The target is a bacterial cyclic nucleotide-binding domain-containing protein.

Target sequence: MLEETLKQIVPFDDKTLGKLTHLFEEVHLKKGTKFAEKGEYSRNIAFVRSGVLRAYYSSEKAEEYNKTFFTENNFVGAYSSLITQSPNLIDIDCLTDCRLLVATYRDVIALYDQYPQVERLARILAEQFFVRKEKREIELVTLEAKDRYVIFQKEHPELEQLIPQYHIASYLGVSPTQLSRIRAQR

Starting minibinder sequence: NEELERELEEYTAQIEELEGKIERAKAKLERDGEDDTSDNFTLKQLQDSLEDARKHKSQVEEALAQ

Here is the predicted structure of the unmutated complex.
């Protein structure tokens, strides 16, 4: 639930929580729908009620590199583009049918001056994202794929049941064949 | 000014691409039904992106006129 997740991050008063949650509206997106497309402008953020999304980069040869997965109770957005007001650097799409709570980023930041707990939330989420991103960067350059797979299983215990293995292989930086070998060596 | 003229060309091309995407998205929405949630979301995002691209182009045009 959006409200329960928000309260775990910031001890919102009822009025502030109501103002923030009122900005979010439910949207059901089918598998394959783009939440953000590279080269376009984004205005929206979302909270995942159900389903799986990914953020990924496509090369000029149409090879896809999965950067992040978003699952239940995660926040989703092309955040660098929303902050800089520039075209998206990556794609975000639905790997399954998704139920999302969607808000306009501008409407959320418009609450900051009158409702400082909303700005505190944004700071905490940005700090958590920075730490996770830095940790993943280090893992990609210092760990072998087998060790990265163990971390993936701990961080996303249900994803292997929900999405095709080639998306997981892409996230780990290995071929599908290499992933099969890693999984067999358990 | 050479950089600004390059930016103007890039925004112009982007706007043309977005206009084409919007036409295709409207056609898809008509085929799938006007209440299709995914198609409406896609169309809205394209329309918003076009508005933003046009704003950026206008800013470059104003800078070139100075």
């Amino acid at each position: 639930m959006l409200e329960e997740t928000l309260k775990q991050i910031v001890p919102f008063d009822d009025k502030t929580l109501g103002k923030l949650t009122h900005l979010f509206e439910e949207v059901h997106l089918k598998k394959g729908t783009k939440f953000a497309e590279k080269g376009e402008y984004s205005r929206n953020i979302a909270f995942v009620r159900s389903g799986v999304l990914r953020a990924y980069y496509s090369s000029e040869k149409a090879e896809e590199y999965n950067k992040t997965f978003f699952t239940e109770n995660n926040f989703v957005g092309a955040y660098s583009s929303l902050i800089t007001q520039s075209p998206n650097l990556i794609d975000i799409d639905c790997l399954t049918d998704c139920r999302l709570l969607v808000a306009t980023y501008r409407d959320v930041i418009a609450l900051y001056d009158q409702y400082p707990q909303v700005e505190r939330l944004a700071r905490i989420l940005a700090e958590q994202f920075f730490v996770r991103k830095e940790k993943r960067e280090i893992e990609l350059v210092t760990l072998e794929a087998k060790d990265r797979y163990v971390i993936f299983q701990k961080e996303h215990p249900e994803l292997e049941q929900l999405i095709p293995q080639y998306h997981i292989a892409s996230y780990l930086g290995v071929s599908p064949t290499q992933l099969s070998r890693i999984r067999a060596q358990r | 000014n050479e950089e600004l003229e390059r930016e103007l060309e890039e925004y112009t091309a982007q706007i043309e691409e977005l206009e084409g995407k919007i036409e295709r998205a409207k056609a898809k929405l008509e085929r799938d039904g006007e209440d299709d949630t995914s198609d409406n979301f896609t169309l809205k995002q394209l329309q918003d992106s076009l508005e933003d691209a046009r704003k950026h182009k206008s800013q470059v045009e104003e800078a070139l006129a100075q």

All structures and outcomes below are computed predictions, and none has been tested by experiment.

## Trial 1: positions 48 and 56

With p.Asp48Gly/p.His56Phe in place, the binder is predicted to engage the target about as well as the parent sequence, the best design so far. In helix 2, Gly48 gives up a salt bridge and packing with target Arg43, while Phe56 rests against target Tyr41 as histidine does. Binder Lys44 also ceases to sit near the like charge of Arg43, so gains and losses may cancel. Neither substitution is kept.

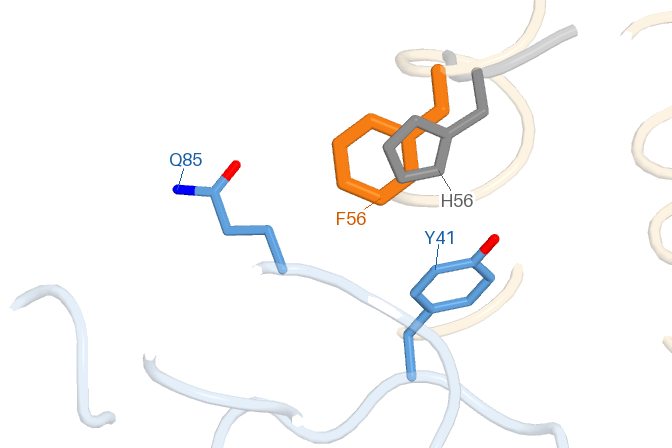
The p.His56Phe site, with the old side chain in gray, the new one in orange, and target Tyr41 and Gln85 in blue. These views use one predicted model apiece and draw its polar contacts as dashes; the text goes by what most predictions agree on, which may be fewer bonds.

## Trial 2: positions 21 and 56

Under p.Lys21Trp/p.His56Gln, the interface is expected to become far weaker. In the parent sequence, Lys21 of helix 1 forms salt bridges with target Glu37 and Glu40, and His56 touches target Tyr41. The variant cannot be placed reliably, so its contacts are unknown, but neutral tryptophan cannot replace those charge pairs.

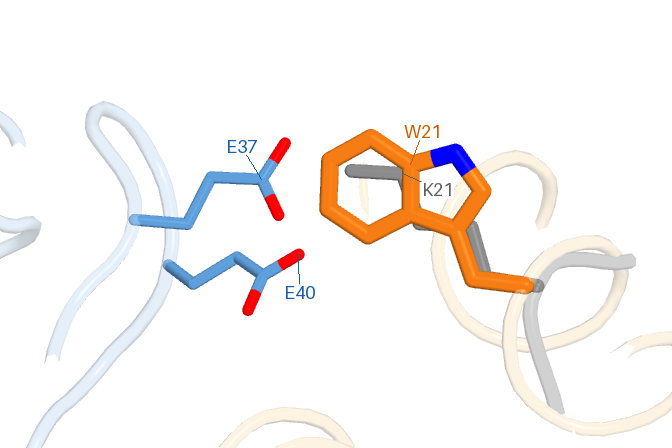
The p.Lys21Trp substitution, overlaid on the parent pose beside target Glu37 and Glu40.

## Trial 3: positions 37 and 38

The p.Thr37Trp/p.Ser38Glu variant is predicted to bind far less tightly than the parent sequence. Early in helix 2, the original Thr37 lies against target Val27 and His28, while Ser38 hydrogen-bonds to target Thr33 and the Lys30 backbone. No dependable arrangement emerges for the variant, perhaps because larger side chains prevent this close approach.

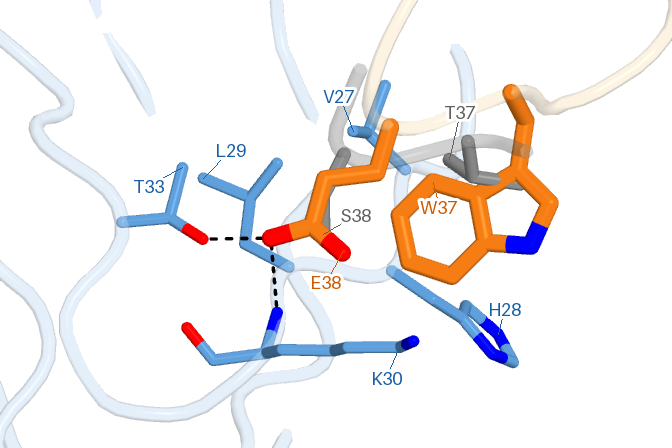
The p.Thr37Trp/p.Ser38Glu pair near target Val27, His28, Lys30 and Thr33.

## Trial 4: positions 38 and 41

As a result of p.Ser38Glu/p.Phe41Tyr, predicted affinity decreases sharply. Binder Phe41, in helix 2, normally sits on a hydrophobic patch formed by target Leu29, Phe35 and Val102. A hydroxyl could be costly to bury there, but the variant's position is uncertain, and Glu38, shared with the previous trial, could also be responsible.

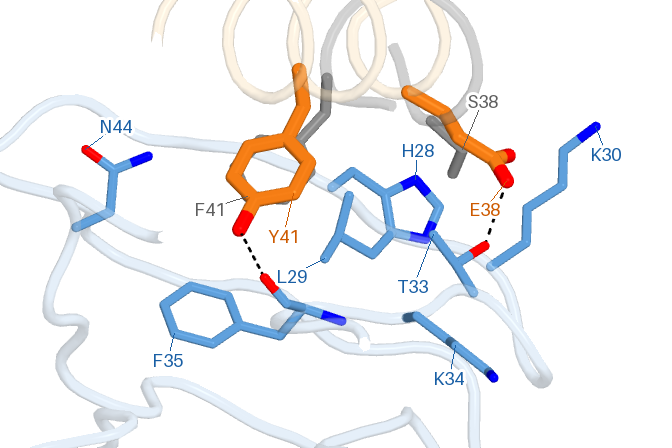
The p.Ser38Glu/p.Phe41Tyr pair near target Leu29, Lys30, Thr33 and Phe35.

## Trial 5: positions 41 and 52

In the p.Phe41Asp/p.Asp52Glu variant, the modelled association is far weaker than in the parent sequence, and no clear binding mode appears. Aspartate puts a charge in place of the ring that covers the target's hydrophobic patch, a likely penalty. Glutamate keeps the charge of binder Asp52, but its length might disturb that residue's packing on target Tyr41 and salt bridge to target Arg43.

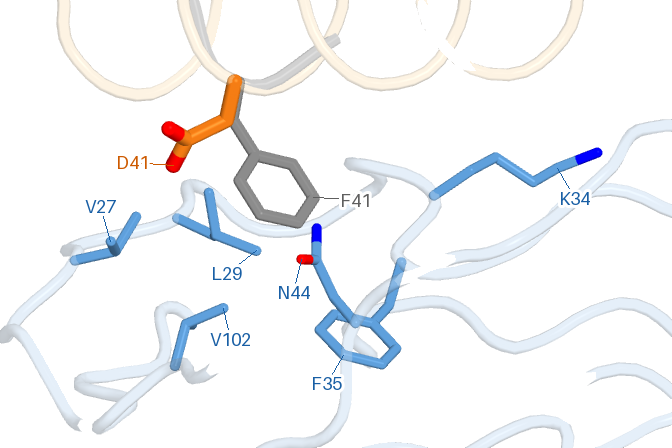
The p.Phe41Asp substitution, overlaid on the parent pose beside target Leu29, Phe35 and Val102.

## Trial 6: positions 49 and 51

With p.Ser49Tyr/p.Glu51Asp in place, predicted engagement of the target is far worse. In the parent's helix 2, Ser49 nestles against target Tyr41 and hydrogen-bonds to its backbone, while Glu51 pairs with target Arg43. Tyrosine may be too bulky and aspartate too short, although the variant's placement is too uncertain to show either effect.

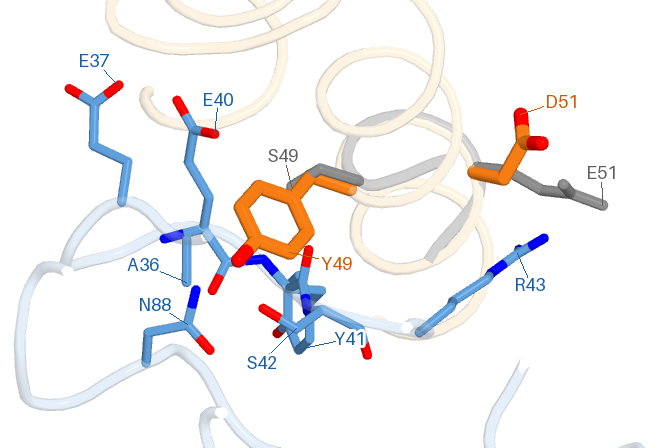
The p.Ser49Tyr/p.Glu51Asp pair, overlaid on the parent pose beside target Glu40, Tyr41 and Arg43.

## Trial 7: positions 41 and 49

Under p.Phe41Tyr/p.Ser49Ile, the interface is expected to weaken greatly. Isoleucine lacks the hydroxyl that Ser49 can offer the target backbone, and tyrosine adds one to a ring that faces nonpolar target residues. Either mismatch could explain why no convincing complex emerges.

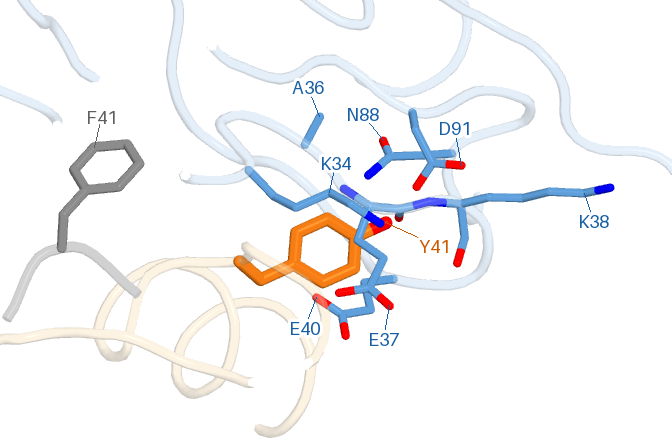
The p.Phe41Tyr substitution, overlaid on the parent pose, with target residues including Lys34, Ala36 and Glu37.

## Trial 8: positions 45 and 46

By prediction, the p.Gln45Asn/p.Leu46Met variant may well bind as tightly as the parent sequence. Gln45, in helix 2, hydrogen-bonds to the backbone of target Lys34 and Phe35. The shorter asparagine keeps the Phe35 bond and trades the other for one to target Asn44, apparently an even exchange. Met46, like leucine, only grazes target Glu40, against which binder Ser49 now packs. The starting design remains the parent sequence.

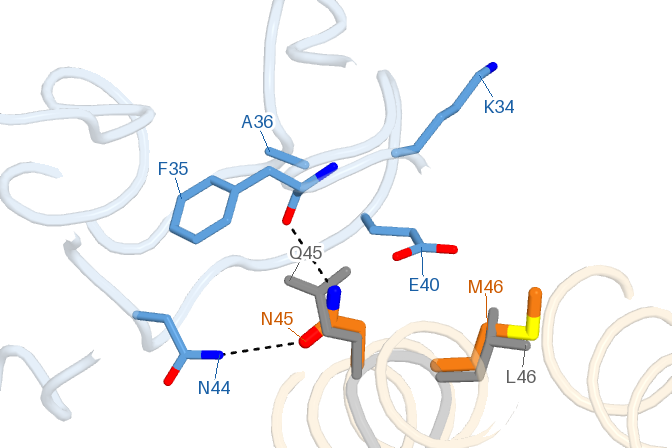
The p.Gln45Asn/p.Leu46Met pair near target Lys34, Phe35, Glu40 and Asn44.

## Trial 9: positions 49 and 52

As a result of p.Ser49Met/p.Asp52Glu, computed affinity falls steeply, and the binder's position becomes uncertain. Both original residues lie against target Tyr41, and both replacements are longer. Crowding at binder position 49 would fit the tyrosine and isoleucine results too, although Glu52 may contribute.

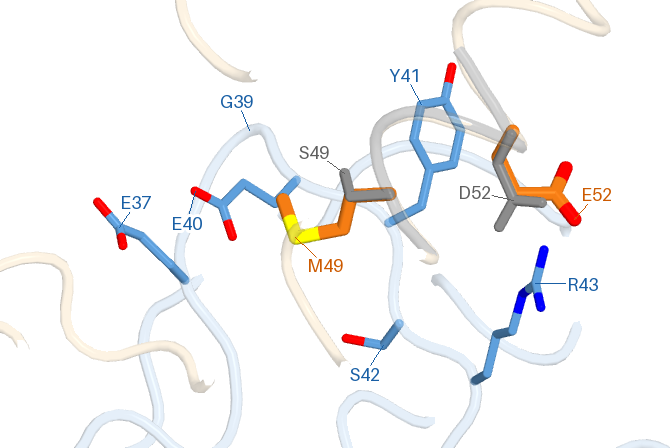
The p.Ser49Met/p.Asp52Glu pair, overlaid on the parent pose beside target Glu40, Tyr41 and Arg43.

## Trial 10: positions 21 and 38

In the p.Lys21His/p.Ser38Arg variant, predicted binding is far weaker than in the parent sequence, with no trustworthy structure to inspect. Histidine, shorter and mostly neutral, is probably a poor partner for target Glu37 and Glu40. At binder position 38, both charges have now accompanied large losses, suggesting that serine's small size matters beside target Lys30 and Thr33.

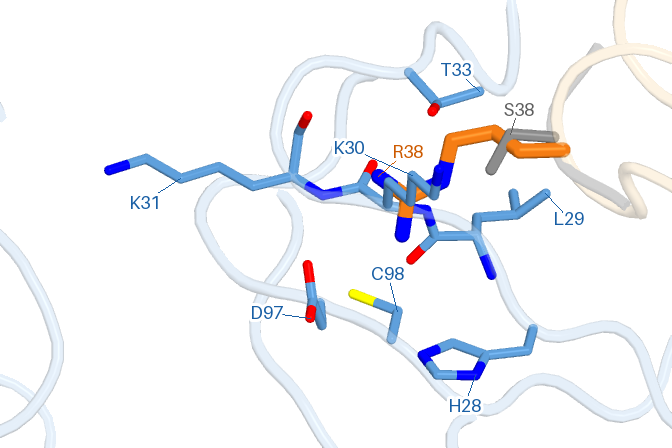
The p.Ser38Arg substitution, overlaid on the parent pose beside target Lys30 and Thr33.

## Trial 11: positions 21 and 41

With p.Lys21Phe/p.Phe41Leu in place, the binder is predicted to engage the target far less well, and its contacts cannot be assigned. Phe21 has no charge to offer the target's glutamates. Leu41 stays hydrophobic but may cover target Leu29, Phe35 and Val102 less fully than a ring does.

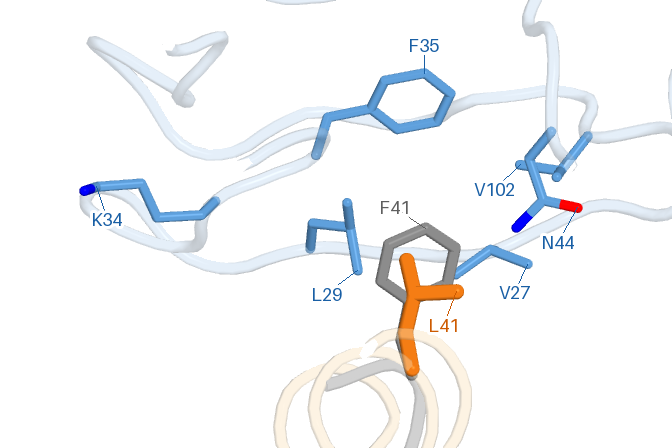
The p.Phe41Leu substitution, overlaid on the parent pose beside target Leu29, Phe35 and Val102.

## Trial 12: positions 21 and 51

Under p.Lys21Ala/p.Glu51Asp, the modelled interface becomes far weaker and loses any definite geometry. Alanine is unlikely to clash, so loss of the salt bridges to target Glu37 and Glu40 is the simplest explanation common to the Lys21 variants. Asp51 may also reach target Arg43 less easily than glutamate.

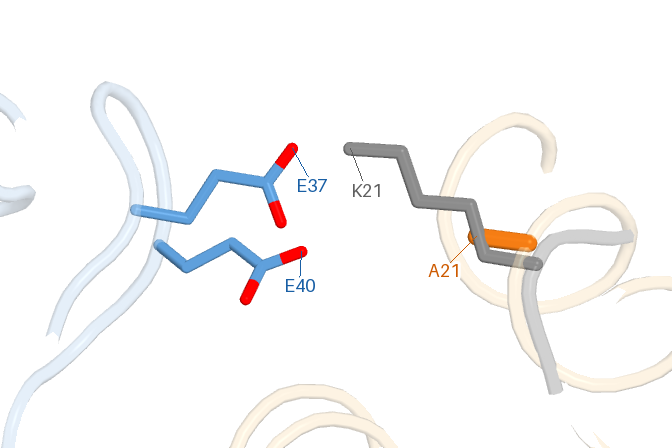
The p.Lys21Ala site near target Glu37 and Glu40.

## Trial 13: positions 45 and 56

The p.Gln45Asn/p.His56Phe variant is predicted to bind more tightly than the parent sequence. Asn45 again keeps the hydrogen bond to the target's Phe35 backbone and exchanges Lys34 for Asn44 as its other partner. Phe56 retains histidine's packing on target Tyr41 and extends it to target Gln85.

Each substitution has appeared in a neutral trial with a different companion. Those companions may have masked a benefit, or these two may work together, so neither earns sole credit. Both are carried forward into the new parent sequence.

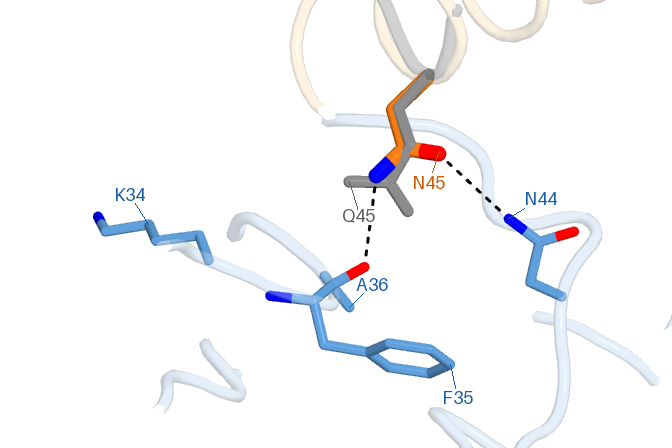
The p.Gln45Asn site near target Lys34, Phe35 and Asn44.

## Trial 14: positions 21 and 41

As a result of p.Lys21Leu/p.Phe41Val, predicted affinity drops far below that of the new parent sequence, and the binder cannot be positioned with confidence. Leucine cannot form lysine's salt bridges, and short, branched valine probably leaves the target's hydrophobic patch underfilled. The two effects cannot be separated.

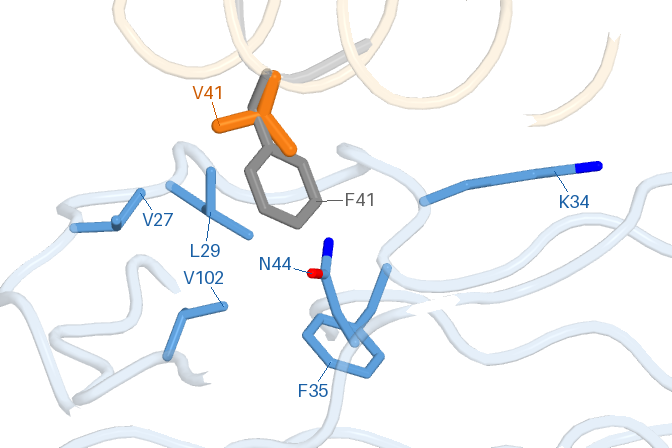
The p.Phe41Val substitution, overlaid on the parent pose beside target Leu29, Phe35 and Val102.

## Trial 15: positions 38 and 56

In the p.Ser38Leu/p.Phe56Leu variant, the computed association is far weaker than in the parent sequence, and its geometry is unresolved. Leu38 brings bulk and no hydroxyl to the spot where serine fits against target Thr33 and the Lys30 backbone, again consistent with a size limit. Leu56 also removes the ring that contacts target Tyr41 and Gln85.

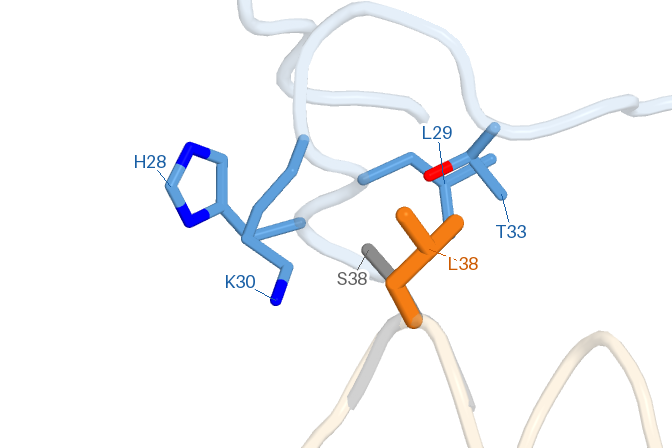
The p.Ser38Leu substitution, overlaid on the parent pose beside target Lys30 and Thr33.

## Trial 16: positions 36 and 51

With p.Asp36Glu/p.Glu51Thr in place, predicted engagement is worse than for the parent sequence. In the binder's loop, Glu36 preserves the salt bridge to target Lys30 and adds packing there. Thr51, however, scarcely reaches target Arg43, and glutamate's salt bridge disappears. That loss may outweigh the apparent gains: binder Leu46 and Ser49 now pack on target Glu40 and Tyr41 respectively, and binder Lys44 no longer lies close to Arg43. The pair is not kept.

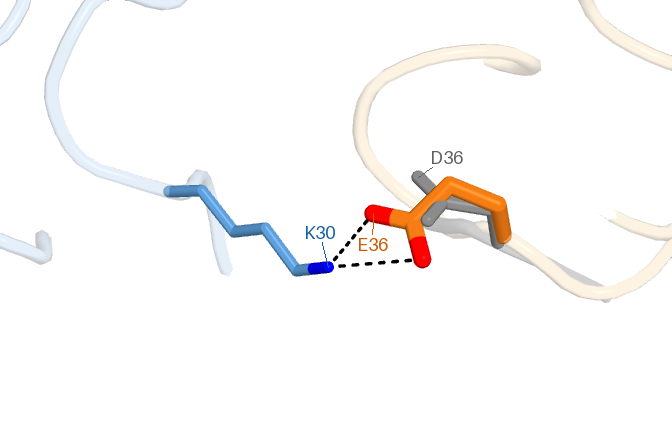
The p.Asp36Glu site beside target Lys30.

## Trial 17: positions 18 and 37

Under p.Leu18Phe/p.Thr37Ser, the interface is expected to become stronger. In helix 1 of the parent sequence, Leu18 only brushes target Glu40, whereas the broader phenylalanine packs against both Glu40 and Tyr41. Ser37 replaces threonine's packing on target His28 with a hydrogen bond to its backbone. Target Glu40 also gains packing from binder Ser49 and loses its salt bridge with binder Lys21. Either substitution could drive the improvement, and both are kept.

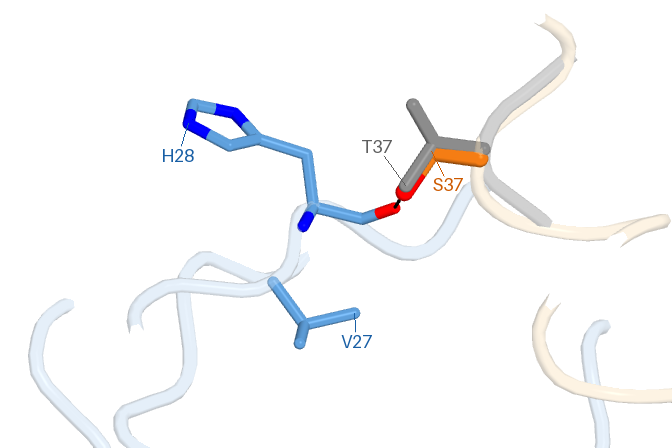
The p.Thr37Ser site near target Val27 and His28.

## The resulting design

The best design carries p.Leu18Phe/p.Thr37Ser/p.Gln45Asn/p.His56Phe. It is predicted to bind far better than the starting sequence, through a confidently modelled interface.

Final sequence: NEELERELEEYTAQIEEFEGKIERAKAKLERDGEDDSSDNFTLKNLQDSLEDARKFKSQVEEALAQ

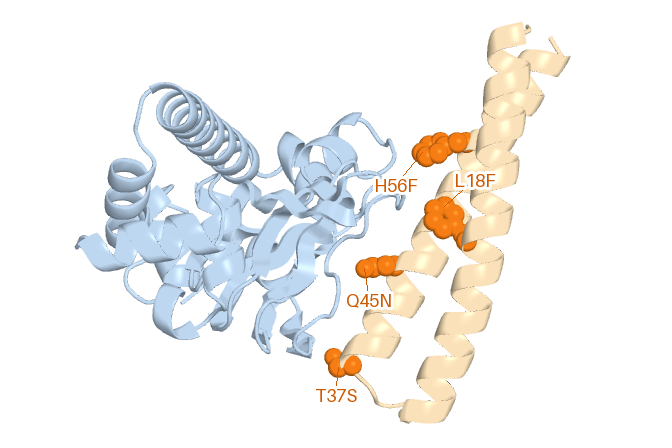
The whole complex, with the target in pale blue, the binder in pale orange and the substituted side chains as orange spheres.

## What the target asks of a binder

Because every trial changes two residues, preferences at single positions are inferences. The predictions favor keeping binder Phe41 on the target's Leu29, Phe35 and Val102 patch, a positive Lys21 opposite target Glu37, and small, hydrogen-bonding serines at binder positions 38 and 49. Binder Asp36 complements target Lys30, while binder Asp48, Glu51 and Asp52 pair with target Arg43, although Asp48 can be lost without net cost when Phe56 is introduced with it.

The favored additions are phenylalanines at binder positions 18 and 56, both against target Tyr41, together with short polar residues, Ser37 and Asn45, that bond to the target backbone. The predictions argue against enlarging binder Ser38 or Ser49, neutralizing Lys21, making Phe41 smaller or more polar, and, less clearly, shortening Glu51 or lengthening Asp52.